An exposed β-strand poses a double problem for a binder: its backbone needs hydrogen-bond partners to replace water, and the mixed polar and greasy side chains around it need a surface that fits. The strand here belongs to a DUF1149 domain-containing protein from an unclassified Lactobacillus, and the binder is a 75-residue miniprotein. All structures and outcomes below are computed, and none has been tested at the bench.

Target sequence: MHFRRQPIFVQAFHYDLSMRSPEDTTGIGVQLQKLYDDEIDQMGLKVPKGGSVMKVIIPFDFIPPQQNFDISGIMNQIVVIEGFDGKESELPEEAVKKLSRPIIELIETLTYEVTTLVLDKGINLNFVAKSEKAEDVDEVDDSESESE

Starting binder: NEFLEELRRRSERFFAQGSDYVFFYILRAARELARRLGVSPEEARRLVREFLRENGIFFVDFDDDDDILRRLFAR

Backbone model:
């Protein structure tokens, strides 16, 4: 199963001092939305036979351990999946982890950079390092642009 | 099952609208419903996980999705 990724879209990223309990946060989700022919054509994407296109939506709202700030927002990425044409619910967990990985890495990077500047101490979330390595780390990030 | 029926009913409009925020809404609604209906935390976690997966929604957790759901359904 191979992934061809469009650029990540950062809809929102927030760092806020928080008085909330961690119990009042939701964590990090992955919402997968399969796109269909009209949407795919409008994006100028080419899908191999037996492939599909997913919108990977990552909403997040969490307080890192032992911290008094929250990290919240939403990002998405359009991904062409080669070798899978089923429903979102039929994706194996390992594939869902691979699909979400670039956005999770961006959340980690932004959190580290912001806390480096604001707290004079970068906070490492270590989401990716704690999960098992993705099987396919050499995915081609190929942006097919018809809109020159 | 009253918990799942109510959760489906509350989330239906968000799914119909294609909302990017349905994850937040579902988790918040499920916590409230489990408390009101007296659903055990363990059963609520199981039901919510299955409901979310059926709708293409998953968690990002390095230890266990149960940690997030455990916090949400703590009484």
């Amino acid at each position: 199963m191979h992934f061809r990724r469009q650029p990540i879209f950062v809809q929102a990223f927030h760092y806020d001092l928080s008085m909330r309990s961690p119990e009042d946060t939701t964590g990090i989700g992955v919402q997968l939305q399969k796109l269909y022919d009209d949407e795919i054509d409008q994006m100028g994407l080419k899908v191999p036979k037996g492939g599909s296109v997913m919108k990977v939506i990552i909403p997040f709202d969490f307080i890192p351990p032992q911290q008094n700030f929250d990290i919240s927002g939403i990002m998405n990425q359009i991904v062409v999946i080669e070798g899978f044409d089923g429903k979102e619910s039929e994706l194996p967990e390992e594939a869902v982890k691979k699909l979400s990985r670039p956005i999770i890495e961006l959340i980690e990077t932004l959190t580290y950079e912001v806390t480096t500047l604001v707290l004079d101490k970068g906070i490492n979330l270590n989401f990716v390092a704690k999960s098992e390595k993705a099987e396919d780390v050499d995915e081609v990030d190929d942006s097919e642009s018809e809109s020159e | 099952n009253e918990f799942l029926e109510e959760l489906r009913r509350r989330s239906e409009r968000f799914f119909a609208q294609g909302s990017d925020y349905v994850f937040f809404y579902i988790l918040r609604a499920a916590r409230e419903l489990a408390r009101r209906l007296g659903v055990s935390p363990e059963e609520a976690r199981r039901l919510v996980r299955e409901f979310l997966r059926e709708n293409g929604i998953f968690f990002v957790d390095f230890d266990d999705d149960d940690d997030i759901l455990r916090r949400l359904f703590a009484r």

In the starting model, binder G56, F58 and V60 pair backbone to backbone with target L32, V30 and I28, while the binder's second helix lies across the neighbouring surface. This design is the current lead until a variant beats it.

We begin in the binder's second helix, with F to L at position 23 and F to K at position 24. F23 covers target T26, I28, G29, Q31 and P59, and F24 rests against target T26, P59, F60 and D61. This variant is predicted to be a weaker hit than the current lead. L23 reaches only target G29 and P59, and K24 finds no steady partner. Broad rings probably cover this patch better than a smaller branched side chain and a flexible charged one.

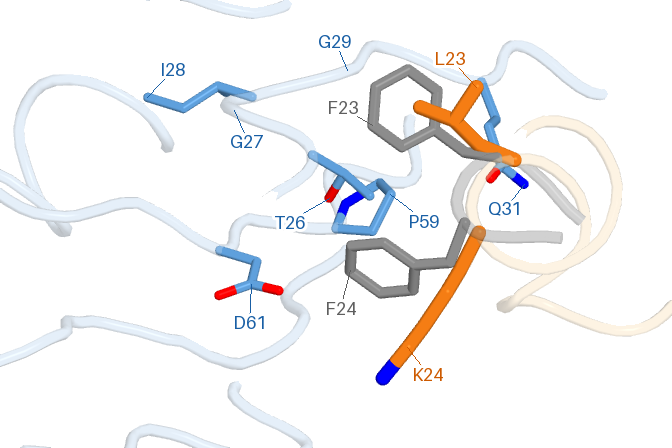
F to L at 23 and F to K at 24 near target T26, G29 and P59, with old side chains gray, new ones orange and target residues blue. Throughout, dashed lines are the polar contacts of just the one model drawn; the text counts only contacts that most of the models share.

Next come F to Y at position 23 and L to F at position 27, where binder L27 leans on target T26. Honestly, this mutant looks like a large step backward in the prediction. The model cannot place it with confidence. A hydroxyl that is costly to bury or a ring that crowds the helix could each be responsible.

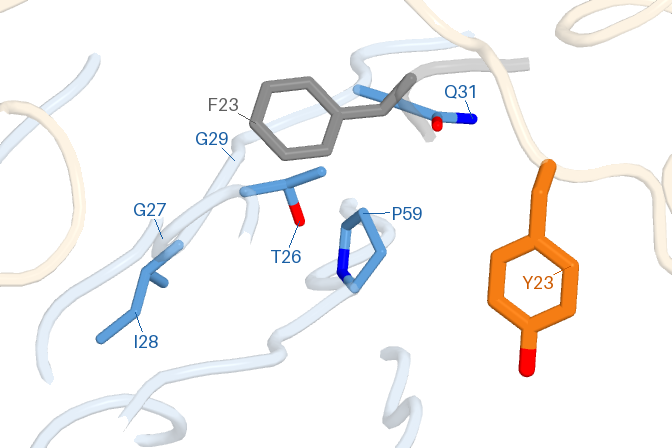
F to Y at 23 near target I28, G29 and P59, with the variant laid onto the earlier design's pose.

Two binder loops take D to F at position 20 and G to F at position 56. D20 touches target I57 and I74 and makes a backbone hydrogen bond with Q31, while G56 pairs with target L32. Should these substitutions be made, predicted recognition will deteriorate sharply. No reliable pose emerges. Glycine allows backbone angles that phenylalanine resists, which may matter at the entrance to the strand, although position 20 could also be at fault.

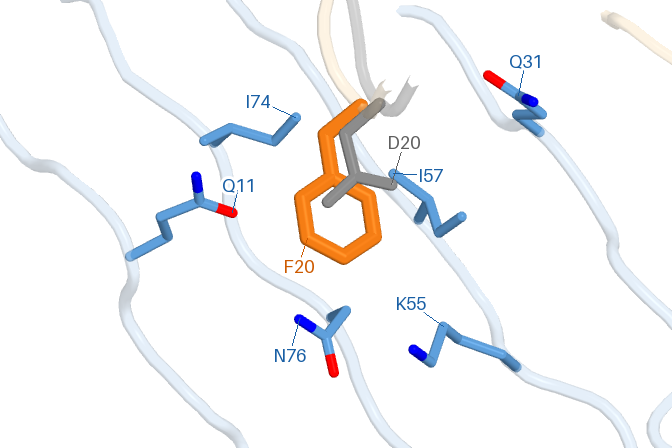
D to F at 20 near target Q31, I57 and I74.

Another variant combines I to T at position 57 with F to V at position 62. Binder I57 lies against target Q31, and binder F62 against target F127, K130 and S131. It is predicted to be a much weaker hit, and its placement is uncertain. Both substitutions remove nonpolar surface, a plausible cost that cannot be divided between them.

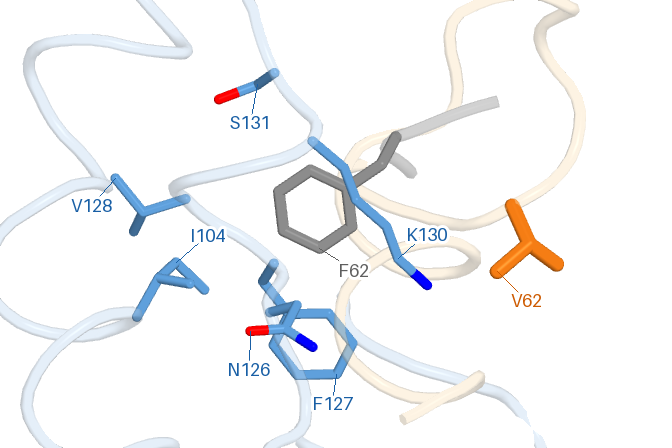
F to V at 62 near target F127, K130 and S131, with the variant superposed on the earlier design's pose.

L to H at position 27, the binder's contact with target T26, comes with F to I at position 58, whose ring sits on target L32 and V96. Honestly, the modelled mutant looks like a major step backward. It has no dependable pose. Histidine brings polarity to a packing position, and isoleucine may lack the ring's reach.

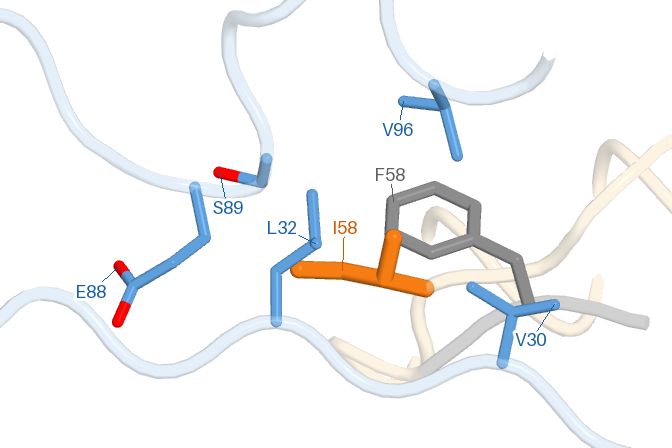
F to I at 58 near target V30, L32 and V96.

Y to I at position 21 is paired with L to F at position 27. Binder Y21 only grazes target Q11, Q31 and I74, and L27 meets target T26. Should both be made, recognition is expected to deteriorate badly. The model again settles on no pose. Both variants with F27 fare poorly, which casts suspicion on that ring without isolating it.

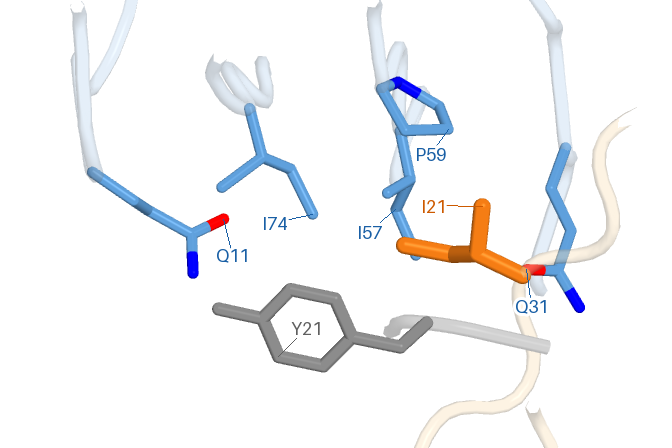
Y to I at 21 near target Q11, Q31 and I74.

D to T at position 20 and F to L at position 58 alter the binder's contacts with target I57 and I74 and with target L32 and V96, respectively. This binder is computed to be a weaker hit than the current lead. Its position on the target is unresolved, so a need for the aspartate or for the ring remains conjecture.

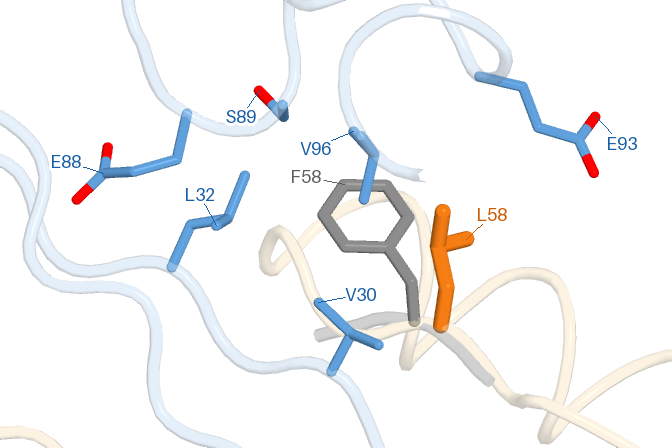
F to L at 58 near target V30, L32 and V96.

Now F to Y at position 58, over target L32 and V96, joins F to L at position 62, beside target F127, K130 and S131. Honestly, the prediction looks like a wash, and the current lead stays. Binder Y58 preserves the ring's packing and the backbone pairing with target V30, and adds a hydrogen bond to the backbone of target E88. Binder L62 retains only target F127. Either both substitutions are tolerated or a gain offsets a loss.

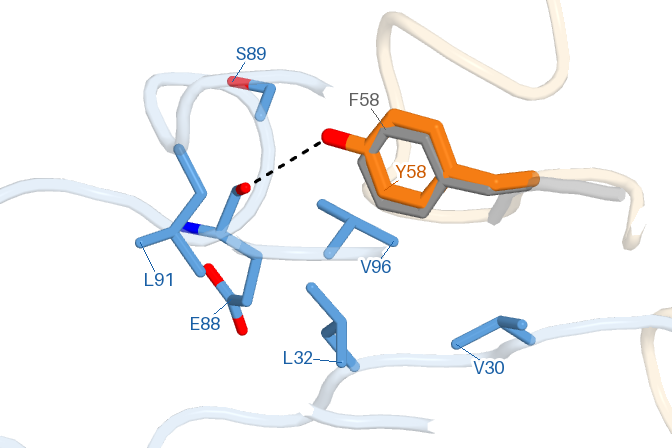
F to Y at 58 near target L32, E88 and V96.

E to Y at position 54, which just brushes target S89, accompanies F to M at position 62, the ring against target F127 and K130. Should these be made, predicted recognition will continue about unaltered, so neither is kept. Binder Y54 stays peripheral, and M62 has no steady contact. The ring at 62 therefore seems dispensable in this design.

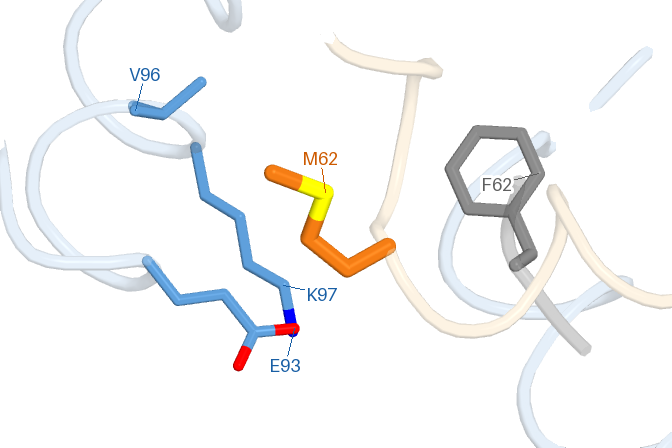
F to M at 62 with target E93, V96 and K97, the old binder laid onto the new pose.

D to E at position 20 lengthens the binder side chain beside target I57 and I74, and L to H at position 27 replaces the contact with target T26. The variant is predicted to be a far weaker hit, with no trustworthy pose. Every replacement of D20 or L27 so far has fared worse, though always alongside another substitution.

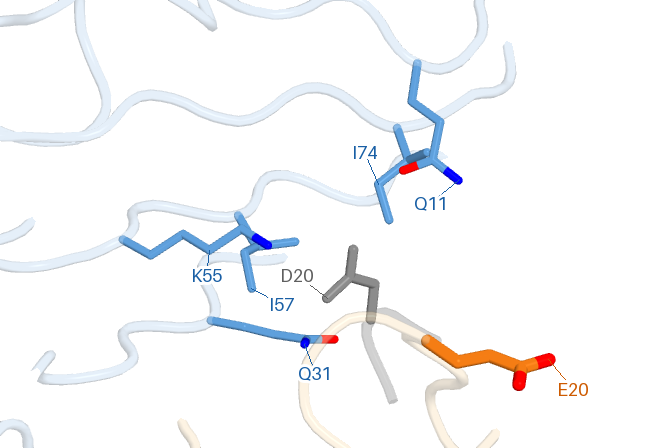
D to E at 20 near target Q31, I57 and I74, with the variant laid onto the earlier design's pose.

Y to R at position 21 comes with I to F at position 68, in the binder's fourth helix. Y21 skims target Q11, Q31 and I74, and I68 skims target T26, G27 and I28. Honestly, this mutant looks like a large predicted improvement, and it becomes the current lead. R21 lies against target I74, and F68 against target G27 and F62. Binder S19 and V22 gain backbone hydrogen bonds with target Q31 as binder D20 loses its own, and binder R28 approaches the like-charged target R20. A ring can plausibly fill the space over a glycine, but the credit belongs to the pair.

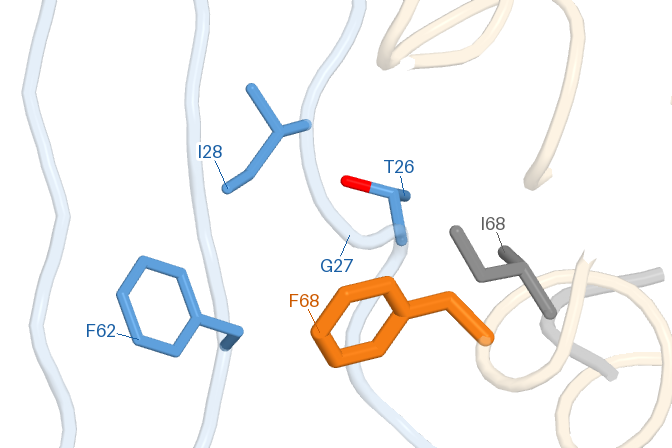
I to F at 68 near target G27, I28 and F62.

On this background we test R to K at position 53 and D to L at position 63. Binder R53 now only grazes target S89 and E93, while D63 sits against target K130. Should these be made, modelled recognition will deteriorate severely. K53 stays marginal, L63 turns to target I28 and F127, and binder R28 loses a salt bridge with target D61. Removing an acid beside a lysine may cost more than the new greasy contact returns.

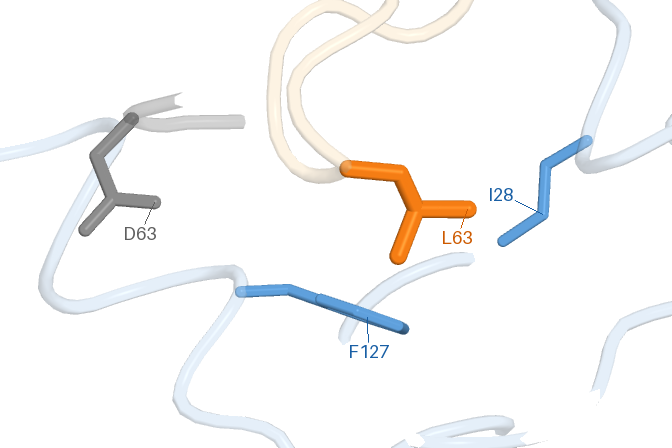
D to L at 63 near target I28 and F127, with the old binder laid onto the new pose.

F to Y at position 24 modifies the binder ring on target T26, P59, F60 and D61, and V to T at position 60 modifies the side chain on target I28 and I104. This binder is predicted to be a much weaker hit, and it cannot be placed reliably. Each substitution puts a hydroxyl into a packed site, where shedding water may go uncompensated.

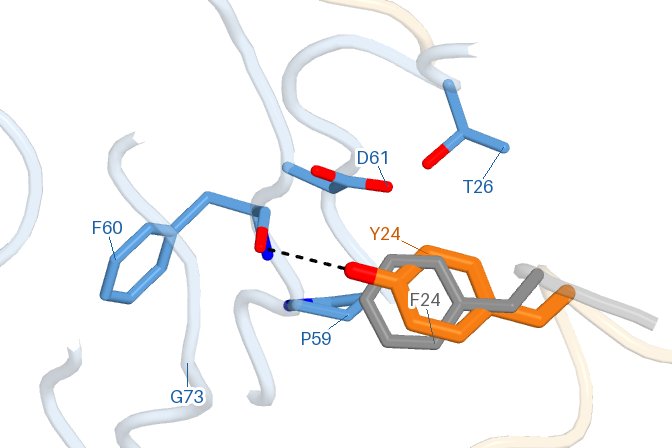
F to Y at 24 near target T26, P59, F60 and D61.

S to A at position 11, which has no steady target contact, is combined with L to F at position 72, which lightly touches target E23 and T25. Honestly, the computed result looks like an improvement, and both substitutions enter the current lead. Binder F72 settles on target T25 and T26, while A11 still makes no contact. The longer ring probably closes a gap, and alanine may also steady the binder's first helix.

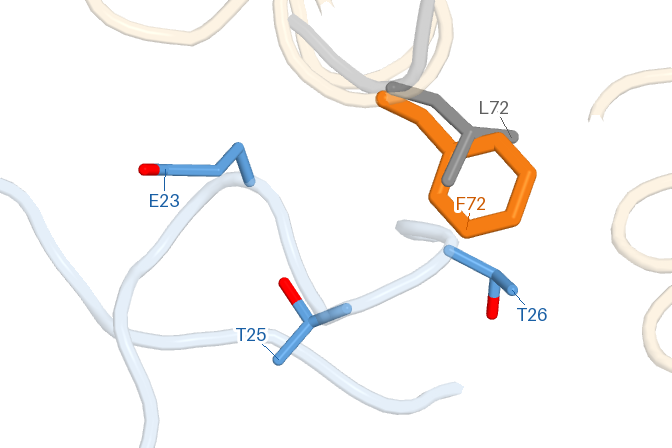
L to F at 72 near target E23, T25 and T26.

Then come F to V at position 68 and F to L at position 72. Binder F68 touches target G27, F62 and F127, and F72 touches target T25 and T26. Should these be made, predicted recognition will deteriorate markedly. Neither smaller side chain holds a steady contact, and binder S19 loses its hydrogen bond with target Q31. The fourth helix seems to need bulk to reach the target.

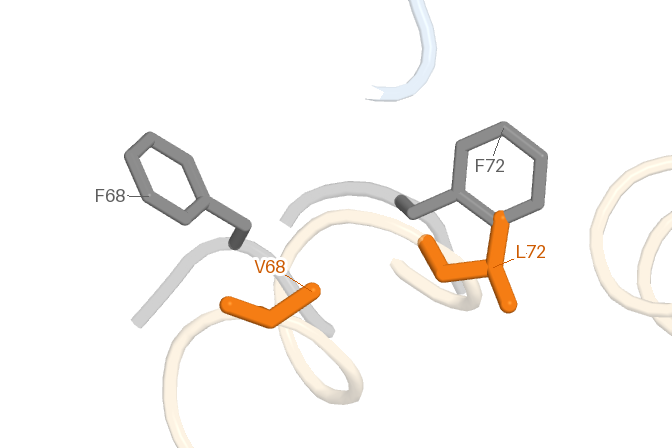
F to V at 68 and F to L at 72, with the old binder laid onto the new pose and no target residue close enough to draw.

F to P at position 59 changes a binder strand residue that hardly meets target I28, and R to Q at position 75 changes the terminal residue beside target E23. This variant is predicted to be a stronger hit and becomes the current lead. P59 only brushes target I28 and G29, Q75 stays against target E23, and binder F68 gains target I28. These small shifts explain little, though proline might preorganize the backbone.

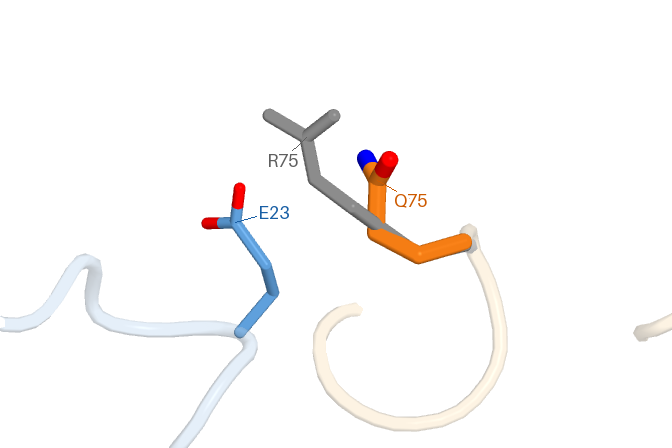
R to Q at 75 near target E23.

P to V at position 41, with no steady target contact, is paired with F to N at position 62, which rests on target F127 and K130. Honestly, this looks like a big step backward in the model. N62 keeps only target F127, binder F68 trades target I28 and F62 for T26, and binder F23 loses target T26. Since leucine and methionine were tolerated at 62 earlier, polarity is a likelier problem than the missing ring, unless removing the proline disturbs the third helix.

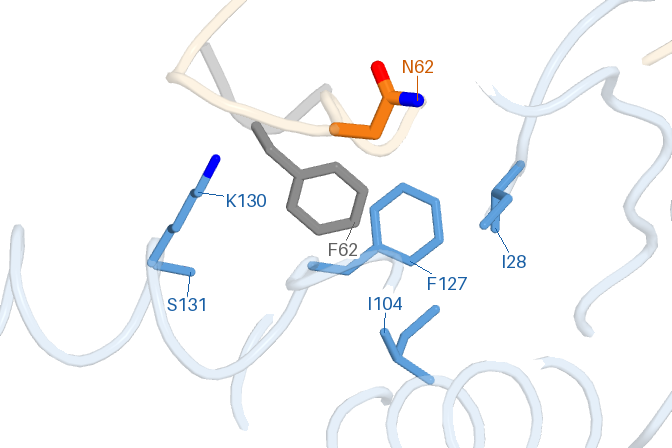
F to N at 62 near target I28, F127 and K130.

F to W at position 23 enlarges the binder ring over target T26, I28, G29, Q31 and P59, while R to H at position 31 shortens a side chain that hydrogen-bonds to the backbone of target E23. Should these be made, predicted recognition will deteriorate. W23 adds target G27 and a hydrogen bond to the backbone of target T26, but H31 loses steady contact. Binder F68 slips off target I28 and F62, and F72 off target T25, so local gains may come at the expense of the fourth helix.

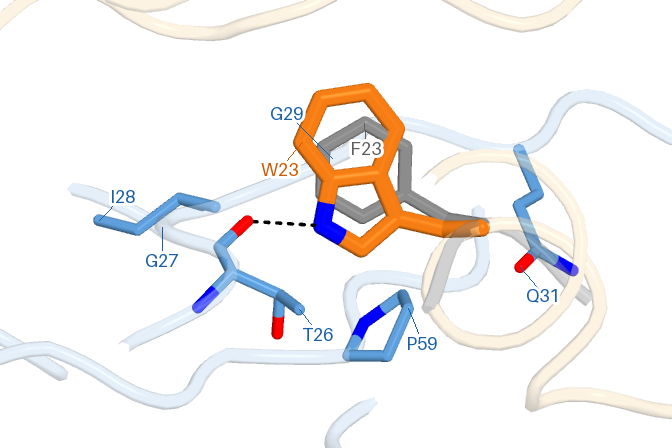
F to W at 23 near target T26, G27, G29 and P59.

The best design overall carries S to A at position 11, Y to R at 21, F to P at 59, I to F at 68, L to F at 72 and R to Q at 75. It is predicted to be far better than the start, with a confidently modelled interface.

Final binder: NEFLEELRRRAERFFAQGSDRVFFYILRAARELARRLGVSPEEARRLVREFLRENGIFPVDFDDDDDFLRRFFAQ

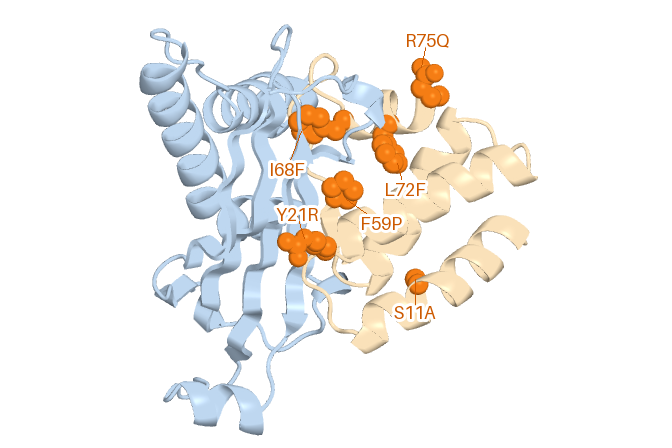
The whole final complex, with the target pale blue, the binder pale orange and side chains that differ from the start as orange spheres.

The predictions favor a binder that pairs its backbone with target I28, V30 and L32 through positions 60, 58 and 56, and hydrogen-bonds to target Q31 through the backbone around positions 19 to 23. Around that core they favor aromatic cover: phenylalanines at binder 23 and 24 over target T26 and P59, phenylalanine or tyrosine at 58 over target L32 and V96, and phenylalanines at 68 and 72 along target T25 to I28. Binder 62, facing target F127, appears to accept several sizeable nonpolar side chains.

At the rim, the favored design has binder D20 and R21 by target I74, R31 reaching the backbone of target E23, and D63 and D66 beside target K130, with D66 forming a salt bridge. The predictions discourage shrinking the rings at binder 23, 24, 58, 68 and 72, adding polar groups at 23, 24, 27, 57, 60 or 62, and adding bulk at 23, 27 or 56. Because the substitutions all come in pairs, these preferences are firmer as a pattern than at any single position.